Substitutions in a minibinder against a Mycobacteriaceae methyltransferase

The target is a methyltransferase from Mycobacteriaceae: MFRSRRHHILIEAGTYKGETTAFFAQHAEHVYSVELHQELFAAAEKRFAAQSNVTLIHGDSLIEIPKLVANCQGDPPLVFLDGHFSGMGTAEGIEMEPAESTLRKLTDVAPPGTTIVIDDLRLFGSGLAGFPQLDTITAAARTAFPRAVIRTGLDSIVIEVASEG

The starting design is a minibinder of 86 residues: NDEEDERAIALARQMRAAFRAGDRAAYNDLFEQFKDVVLSPDTDEKLESIYEKVKARRDAEGTEEAEEFAEFVRLAQIAMRIEYGN

Here is the predicted structure of the unmutated complex.
């Protein structure tokens, strides 16, 4: 039985080299991908120049992701927070937990039906910067979205933002 | 079961080859077959079982190719959430 697509839009925190971006562009109708570092952004622009369903944004994911999600009212997106965002895009000392900070910012803007994926779960609790204990990030998810369905597995946390009625 | 898991893993290998070749039609057909194998009341358990087998093989082989395949399998399962959520 064929099912309708659950999400038309994917929003990715951290383009990095663009491998994940390219993969998701094959599944989503449109991909927005945010990259902080100029050199990585410039390379990604070149890589995706002919890909009309990919929009690259040079900016801070902590600022840009909530703006993008806020514009998806009525068309809830899939938000993908990959391991490169959590570990490599982290502002040291000041922004120790970028995934947790993003969740907090999404509380007020994520429409019901939004899916949030926090990837590379095995790195949480490893001692790497930007990867706090697993209990910390799961508690943050439950605090940000107390009525959401939250699952762990496949090396990720999946948050399905609930409708309130 | 183990036979369905092996079929899903074999499909995932073909999906990766089609993706790398830029063959969108082949990729889409294979992804539909992959969905047919894994979608059930037990989908979450089945996906986890498949991923655990792939990770075990990655660890035993220790090659970059095995690492890349394990990552591809994980991404394919995330793609299920884009296209099929419940």

All structures and changes in binding described here come from computation, and none has been measured.

The first mutant carries Gly85Pro, in the binder's C-terminal loop, where the glycine only grazes target Arg6. The substitution is computed to be favorable and is kept. Proline makes no lasting contact with the target, although binder Glu83 now rests against target His27. The gain may come from stiffening the loop, since proline allows far fewer backbone conformations than glycine.

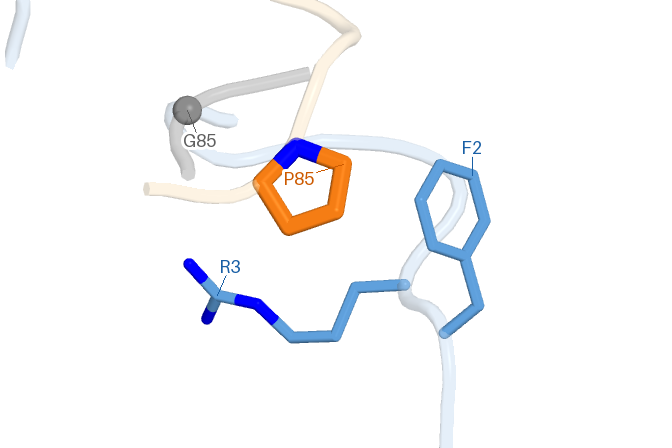
Gly85Pro near target Phe2 and Arg3, with the old binder overlaid on the new pose, the old side chain in gray, the new one in orange and target residues in blue. In every panel, a dashed line is a polar contact in that particular model; the discussion ignores those that don't recur across predictions.

The second mutant combines Tyr27Gln, Arg81Tyr and Pro85Met. Binder Tyr27, in helix 2, lies against target Phe23 and His27 and hydrogen-bonds to the latter. Binder Arg81, in helix 4, touches target Val158 and pairs with Glu160, close to the like charges of Arg6 and Arg151, while binder Pro85 has no steady partner. The modelled interaction gets weaker, and the set is dropped. Gln27 hydrogen-bonds to target Gln26, Tyr81 retains only target Val158, and Met85 brushes target Arg3 and Arg6. Lost aromatic packing, the missing salt bridge or a looser loop could each contribute.

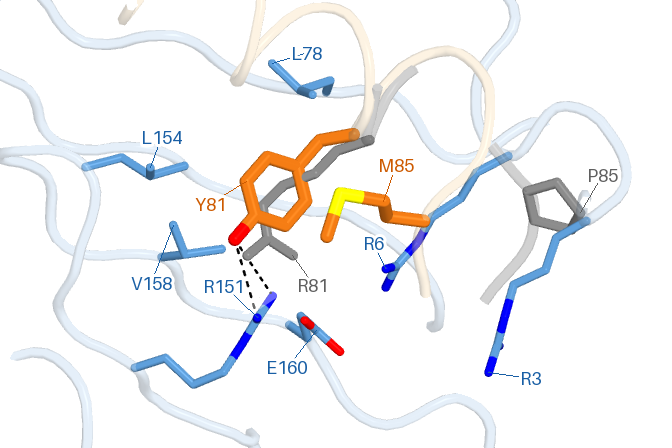
Arg81Tyr and Pro85Met with target residues including Arg3, Arg6, Val158 and Glu160.

Ile78Phe enlarges a helix 4 residue that sits against target Phe24 and Phe80. The result is a predicted loss, so isoleucine stays. The ring keeps both contacts and also reaches target Val117 and Leu154, but binder Leu75 parts from target Phe24. The larger side chain may be making its contacts at the expense of neighboring packing.

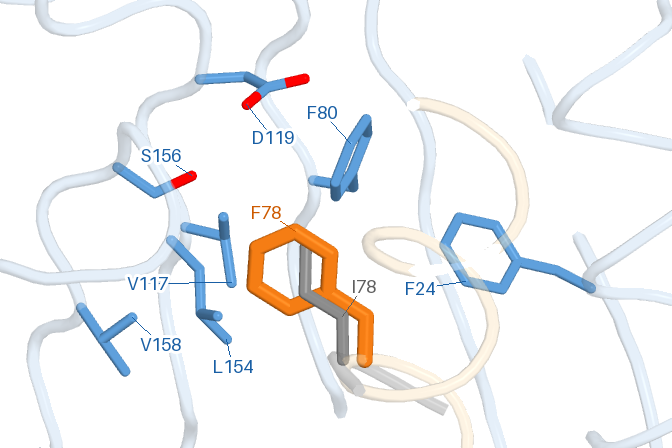
Ile78Phe among target Phe24, Phe80, Val117 and Leu154.

In helix 2, Phe31Met replaces a ring that leans on target His27. This is predicted to diminish binding and is not retained. Methionine only skims the histidine, which suggests that a flat, rigid ring suits it better than a flexible chain.

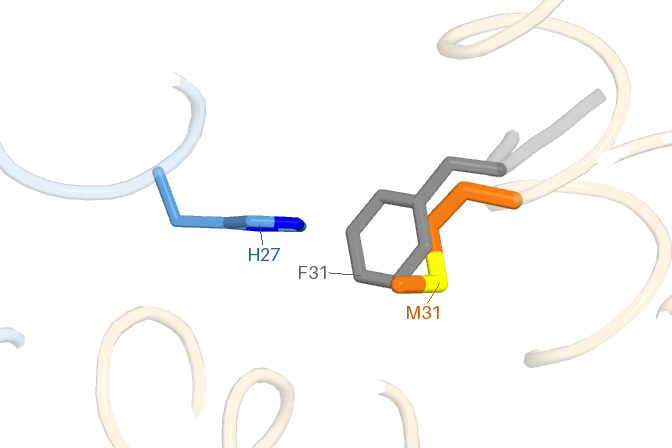
Phe31Met beside target His27.

Glu83Met alters the end of helix 4, where the glutamate touches and hydrogen-bonds to target His27. The modelled interaction gets stronger, and Met83 joins Pro85 in the best design so far. The binder shifts on the target, with methionine nestling among target His7, His27, Ala28 and Leu78 and forming a backbone-to-backbone hydrogen bond with Arg6. Binder Arg74 and Ile78 gain contacts with target Leu154, while binder Tyr51 lets go of target Asp155. This largely nonpolar site probably accepts a hydrophobic chain more readily than a carboxylate, which is costly to bury.

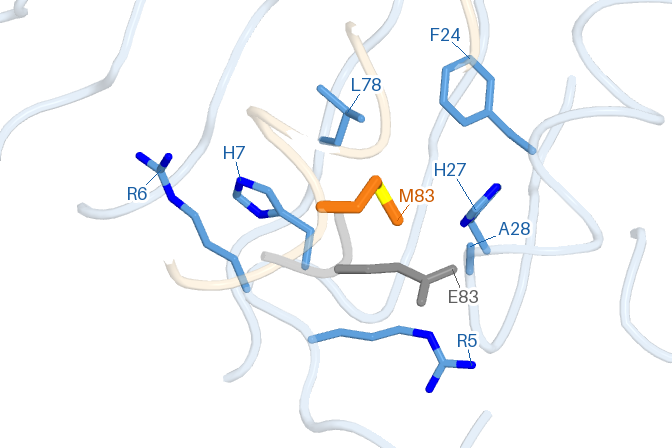
Glu83Met with target Arg6, His7, His27, Ala28 and Leu78.

Phe19Met changes a helix 1 residue that covers target Ala22, Phe23 and Gln26. It is computed to be unfavorable, and phenylalanine remains. Methionine still meets Phe23 and Gln26 but not Ala22, so the breadth of the ring may be needed to span this face of the target helix.

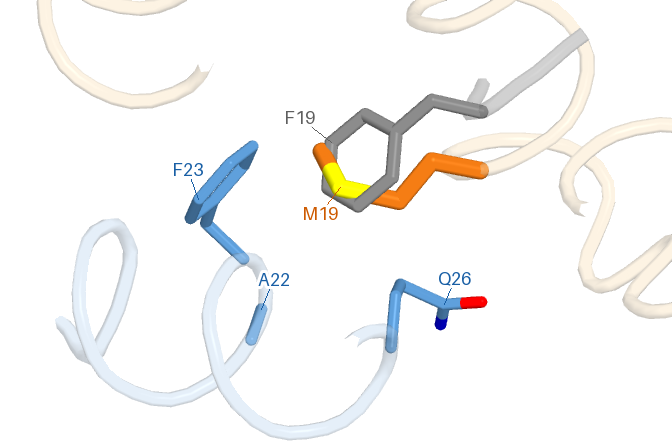
Phe19Met opposite target Ala22, Phe23 and Gln26.

The next mutant, Tyr84Gln, replaces a loop residue that contacts target Met1, Arg5 and His27 and hydrogen-bonds to the histidine. A large predicted loss follows, and the substitution is discarded. Gln84 offers only a backbone hydrogen bond with target Ser4, and binder Ile82 separates from target Val158. Tyrosine seems to anchor this end of the binder by supplying both a broad surface and a hydrogen bond.

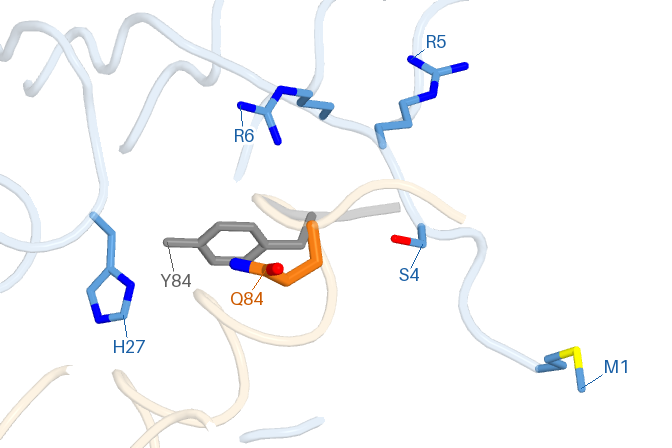
Tyr84Gln near target Met1, Ser4, Arg5 and His27.

Phe19Thr, Glu48Ile and Tyr84Thr are then made together. Phe19 and Tyr84 start with the contacts just described, and Glu48, in helix 3, lightly touches target Gly153 and Leu154. The modelled interaction gets much weaker, so none is carried forward. In a shifted pose, Thr19 reaches only target Gln26, Ile48 has no stable contact, and Thr84 just grazes target Arg6, His7 and His27. Removing two aromatic side chains is a plausible cause, in line with the single mutants at those positions, but the three effects cannot be separated.

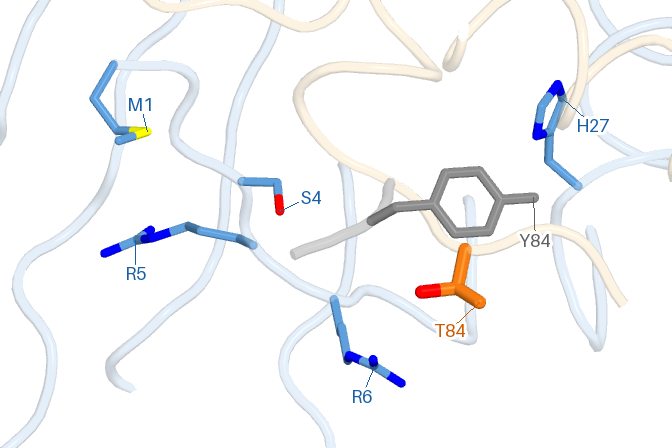
Tyr84Thr near target Met1, Arg5, Arg6 and His27.

Another mutant joins Glu32Tyr, Ala76Ile and Met83Leu. Glu32, in helix 2, has no regular partner on the target; Ala76, in helix 4, touches target Phe23; and Met83 lies among target His7, His27, Ala28 and Leu78. The combination is predicted to diminish binding and is set aside. Tyr32 likewise finds no partner, Ile76 stays on target Phe23, and Leu83 trades target Ala28 for Phe24. The binder gains polar contacts with target Asp155 but loses those its Arg74 and Ile78 had gained with target Leu154. The branched side chains may seat helix 4 differently, though no single substitution can be blamed.

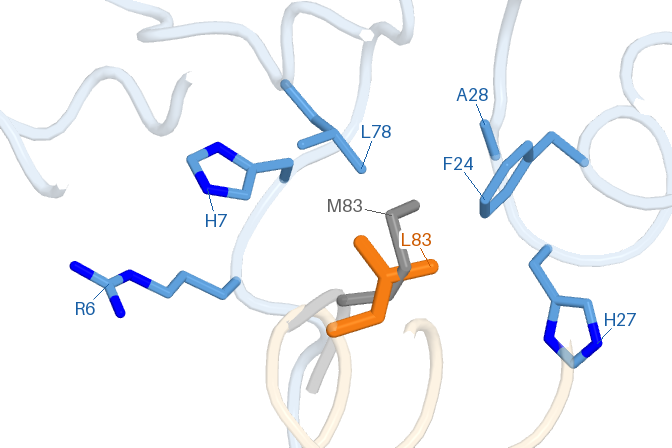
Met83Leu among target His7, Phe24, His27, Ala28 and Leu78.

Ile78Glu places a charge where the binder's isoleucine now rests on target Leu154. The computed effect is unfavorable, and isoleucine is again retained. Glutamate hydrogen-bonds to target Ser156, but the leucine contact goes, as do the hydrogen bonds from binder Arg74 to target Leu154 and Ser156. Taken with Ile78Phe, this suggests a preference for a nonpolar side chain of moderate size.

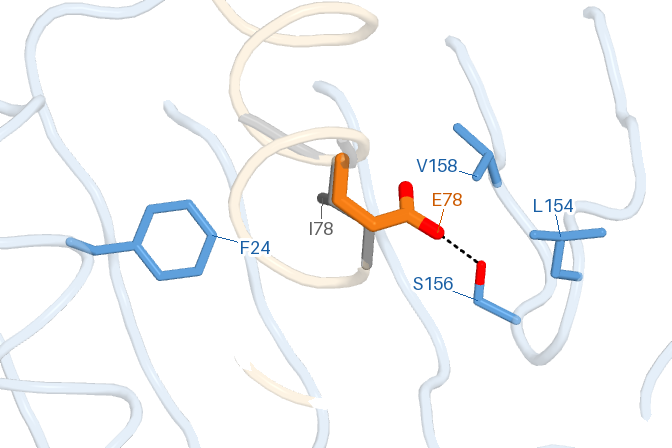
Ile78Glu with target Phe24, Leu154, Ser156 and Val158.

Phe72Tyr adds a hydroxyl to a helix 4 ring that lies against target Phe23. It is predicted to diminish binding sharply and is rejected. Tyrosine keeps that contact, while binder Arg74 loses its bond to target Ser156 and binder Ala79 leaves target His27. These changes do not readily explain so large an effect; the hydroxyl may be poorly accommodated in nonpolar surroundings.

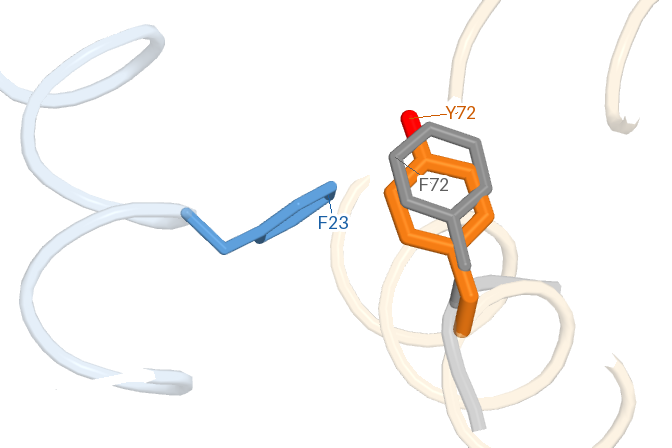
Phe72Tyr beside target Phe23.

Arg24Thr, Glu32Asp and Gln77Asn make up the next mutant. Binder Arg24, in helix 2, touches target Gln26 and hydrogen-bonds to its backbone, but sits near the positive charge of target Arg5. Binder Glu32 lacks a steady contact, and Gln77, in helix 4, meets target Leu154. Together the substitutions yield a predicted gain, and all three enter the best design so far. Thr24 scarcely reaches target Gln26, Asp32 forms a salt bridge with target Arg3, and Asn77 stays on target Leu154. In helix 3, Glu48 settles against target Gly153 and Leu154, and Tyr51 hydrogen-bonds to target Asp155. Less repulsion and a new ion pair are likely contributors, although neither is tested alone.

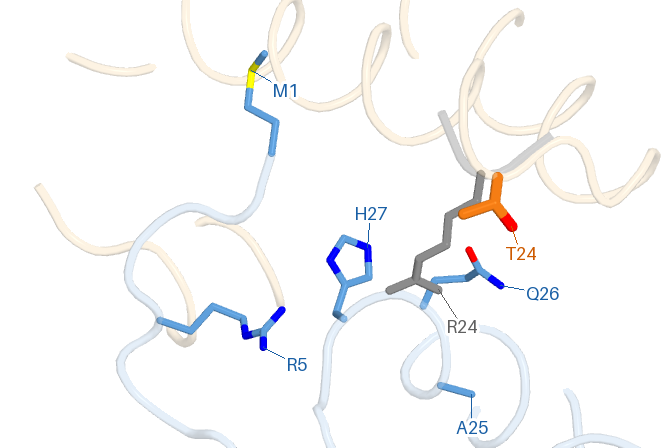
Arg24Thr near target Arg5, Gln26 and His27.

Phe19Tyr, Asp32Glu and Ile78Val alter, respectively, the ring over target Ala22, Phe23 and Gln26, the partner of target Arg3, and a contact with target Leu154. This mutant is computed to be strongly unfavorable and is not adopted. Tyr19 misses target Ala22, Glu32 gives up the salt bridge for a faint touch on target Met1, and Val78 keeps target Leu154. A salt bridge from binder Lys55 to target Asp155 also disappears. The lost ion pairs may matter, as may the Ala22 contact, which every replacement of Phe19 gives up.

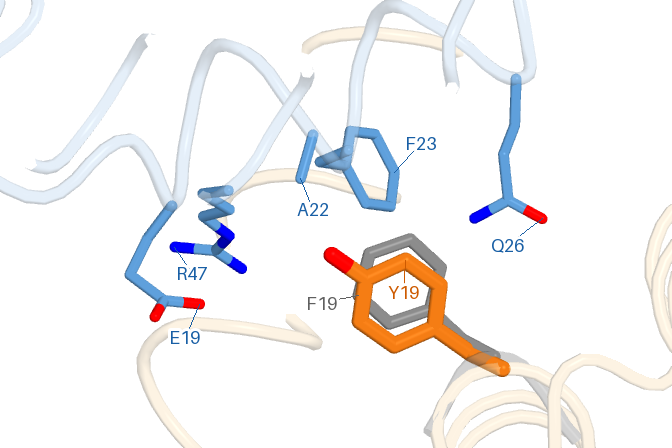
Phe19Tyr with target residues including Ala22, Phe23 and Gln26.

Phe72Val puts a small branched side chain in place of the ring on target Phe23. The predicted loss is large, so Phe72 stays. Valine makes no consistent contact with the target, and binder Tyr51 and Lys55 both release target Asp155. Since tyrosine also fares badly, the position appears to need both the reach and the wholly nonpolar ring of phenylalanine.

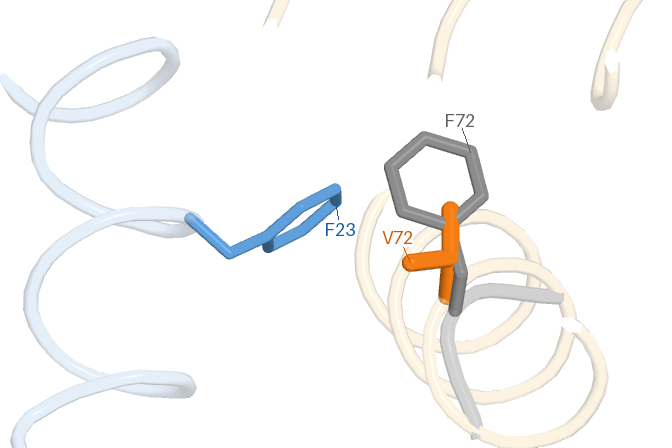
Phe72Val beside target Phe23.

Ile82Val shortens a helix 4 residue that contacts target Leu78, Thr115 and Val158. Predicted binding is essentially unchanged, and the best design so far keeps isoleucine. Valine reaches the same residues, so the extra carbon of isoleucine seems to add little.

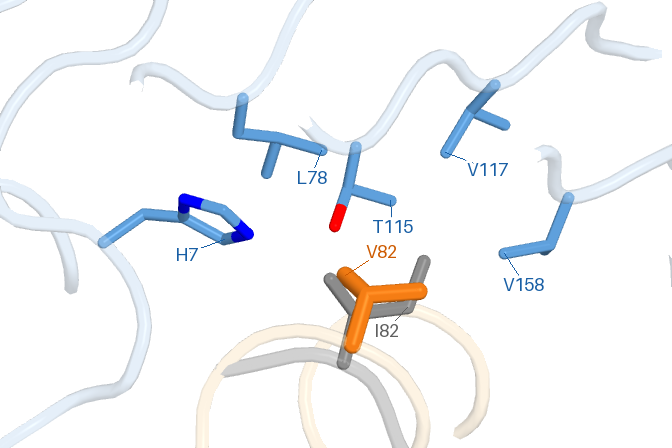
Ile82Val among target Leu78, Thr115 and Val158.

The best design overall carries Arg24Thr, Glu32Asp, Gln77Asn, Glu83Met and Gly85Pro. Its interface is modelled with confidence, and it is predicted to bind far better than the starting design.

Its sequence is: NDEEDERAIALARQMRAAFRAGDTAAYNDLFDQFKDVVLSPDTDEKLESIYEKVKARRDAEGTEEAEEFAEFVRLANIAMRIMYPN

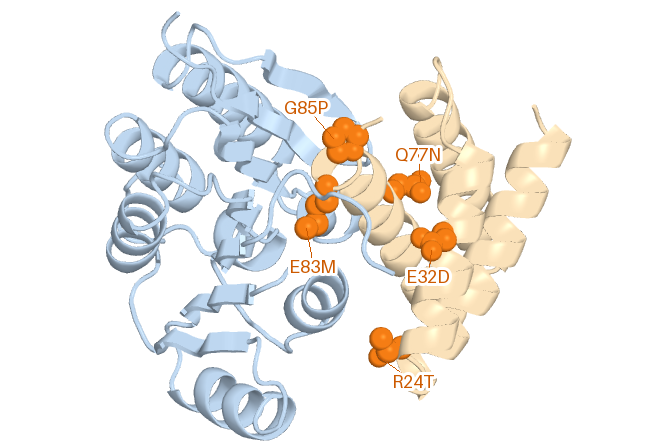
The final complex, with the target in pale blue, the binder in pale orange and side chains that differ from the start as orange spheres.

The predictions favor a binder that lays aromatic rings along the target helix bearing Phe23 and His27: phenylalanine at binder positions 19, 31 and 72, and tyrosine at 84. Single substitutions at 72 and 84 cost the most. In helix 4 they favor isoleucine at 78, isoleucine or valine at 82, and methionine over glutamate at 83, with proline at 85 in the loop beyond. Around this core they appear to favor aspartate at 32 facing target Arg3, a neutral residue at 24 near target Arg5, and Asn77 on target Leu154, though these are supported only as a group. They argue against removing the interface rings, adding a hydroxyl at 72, or placing a large ring or a negative charge at 78, even when the replacement makes new contacts.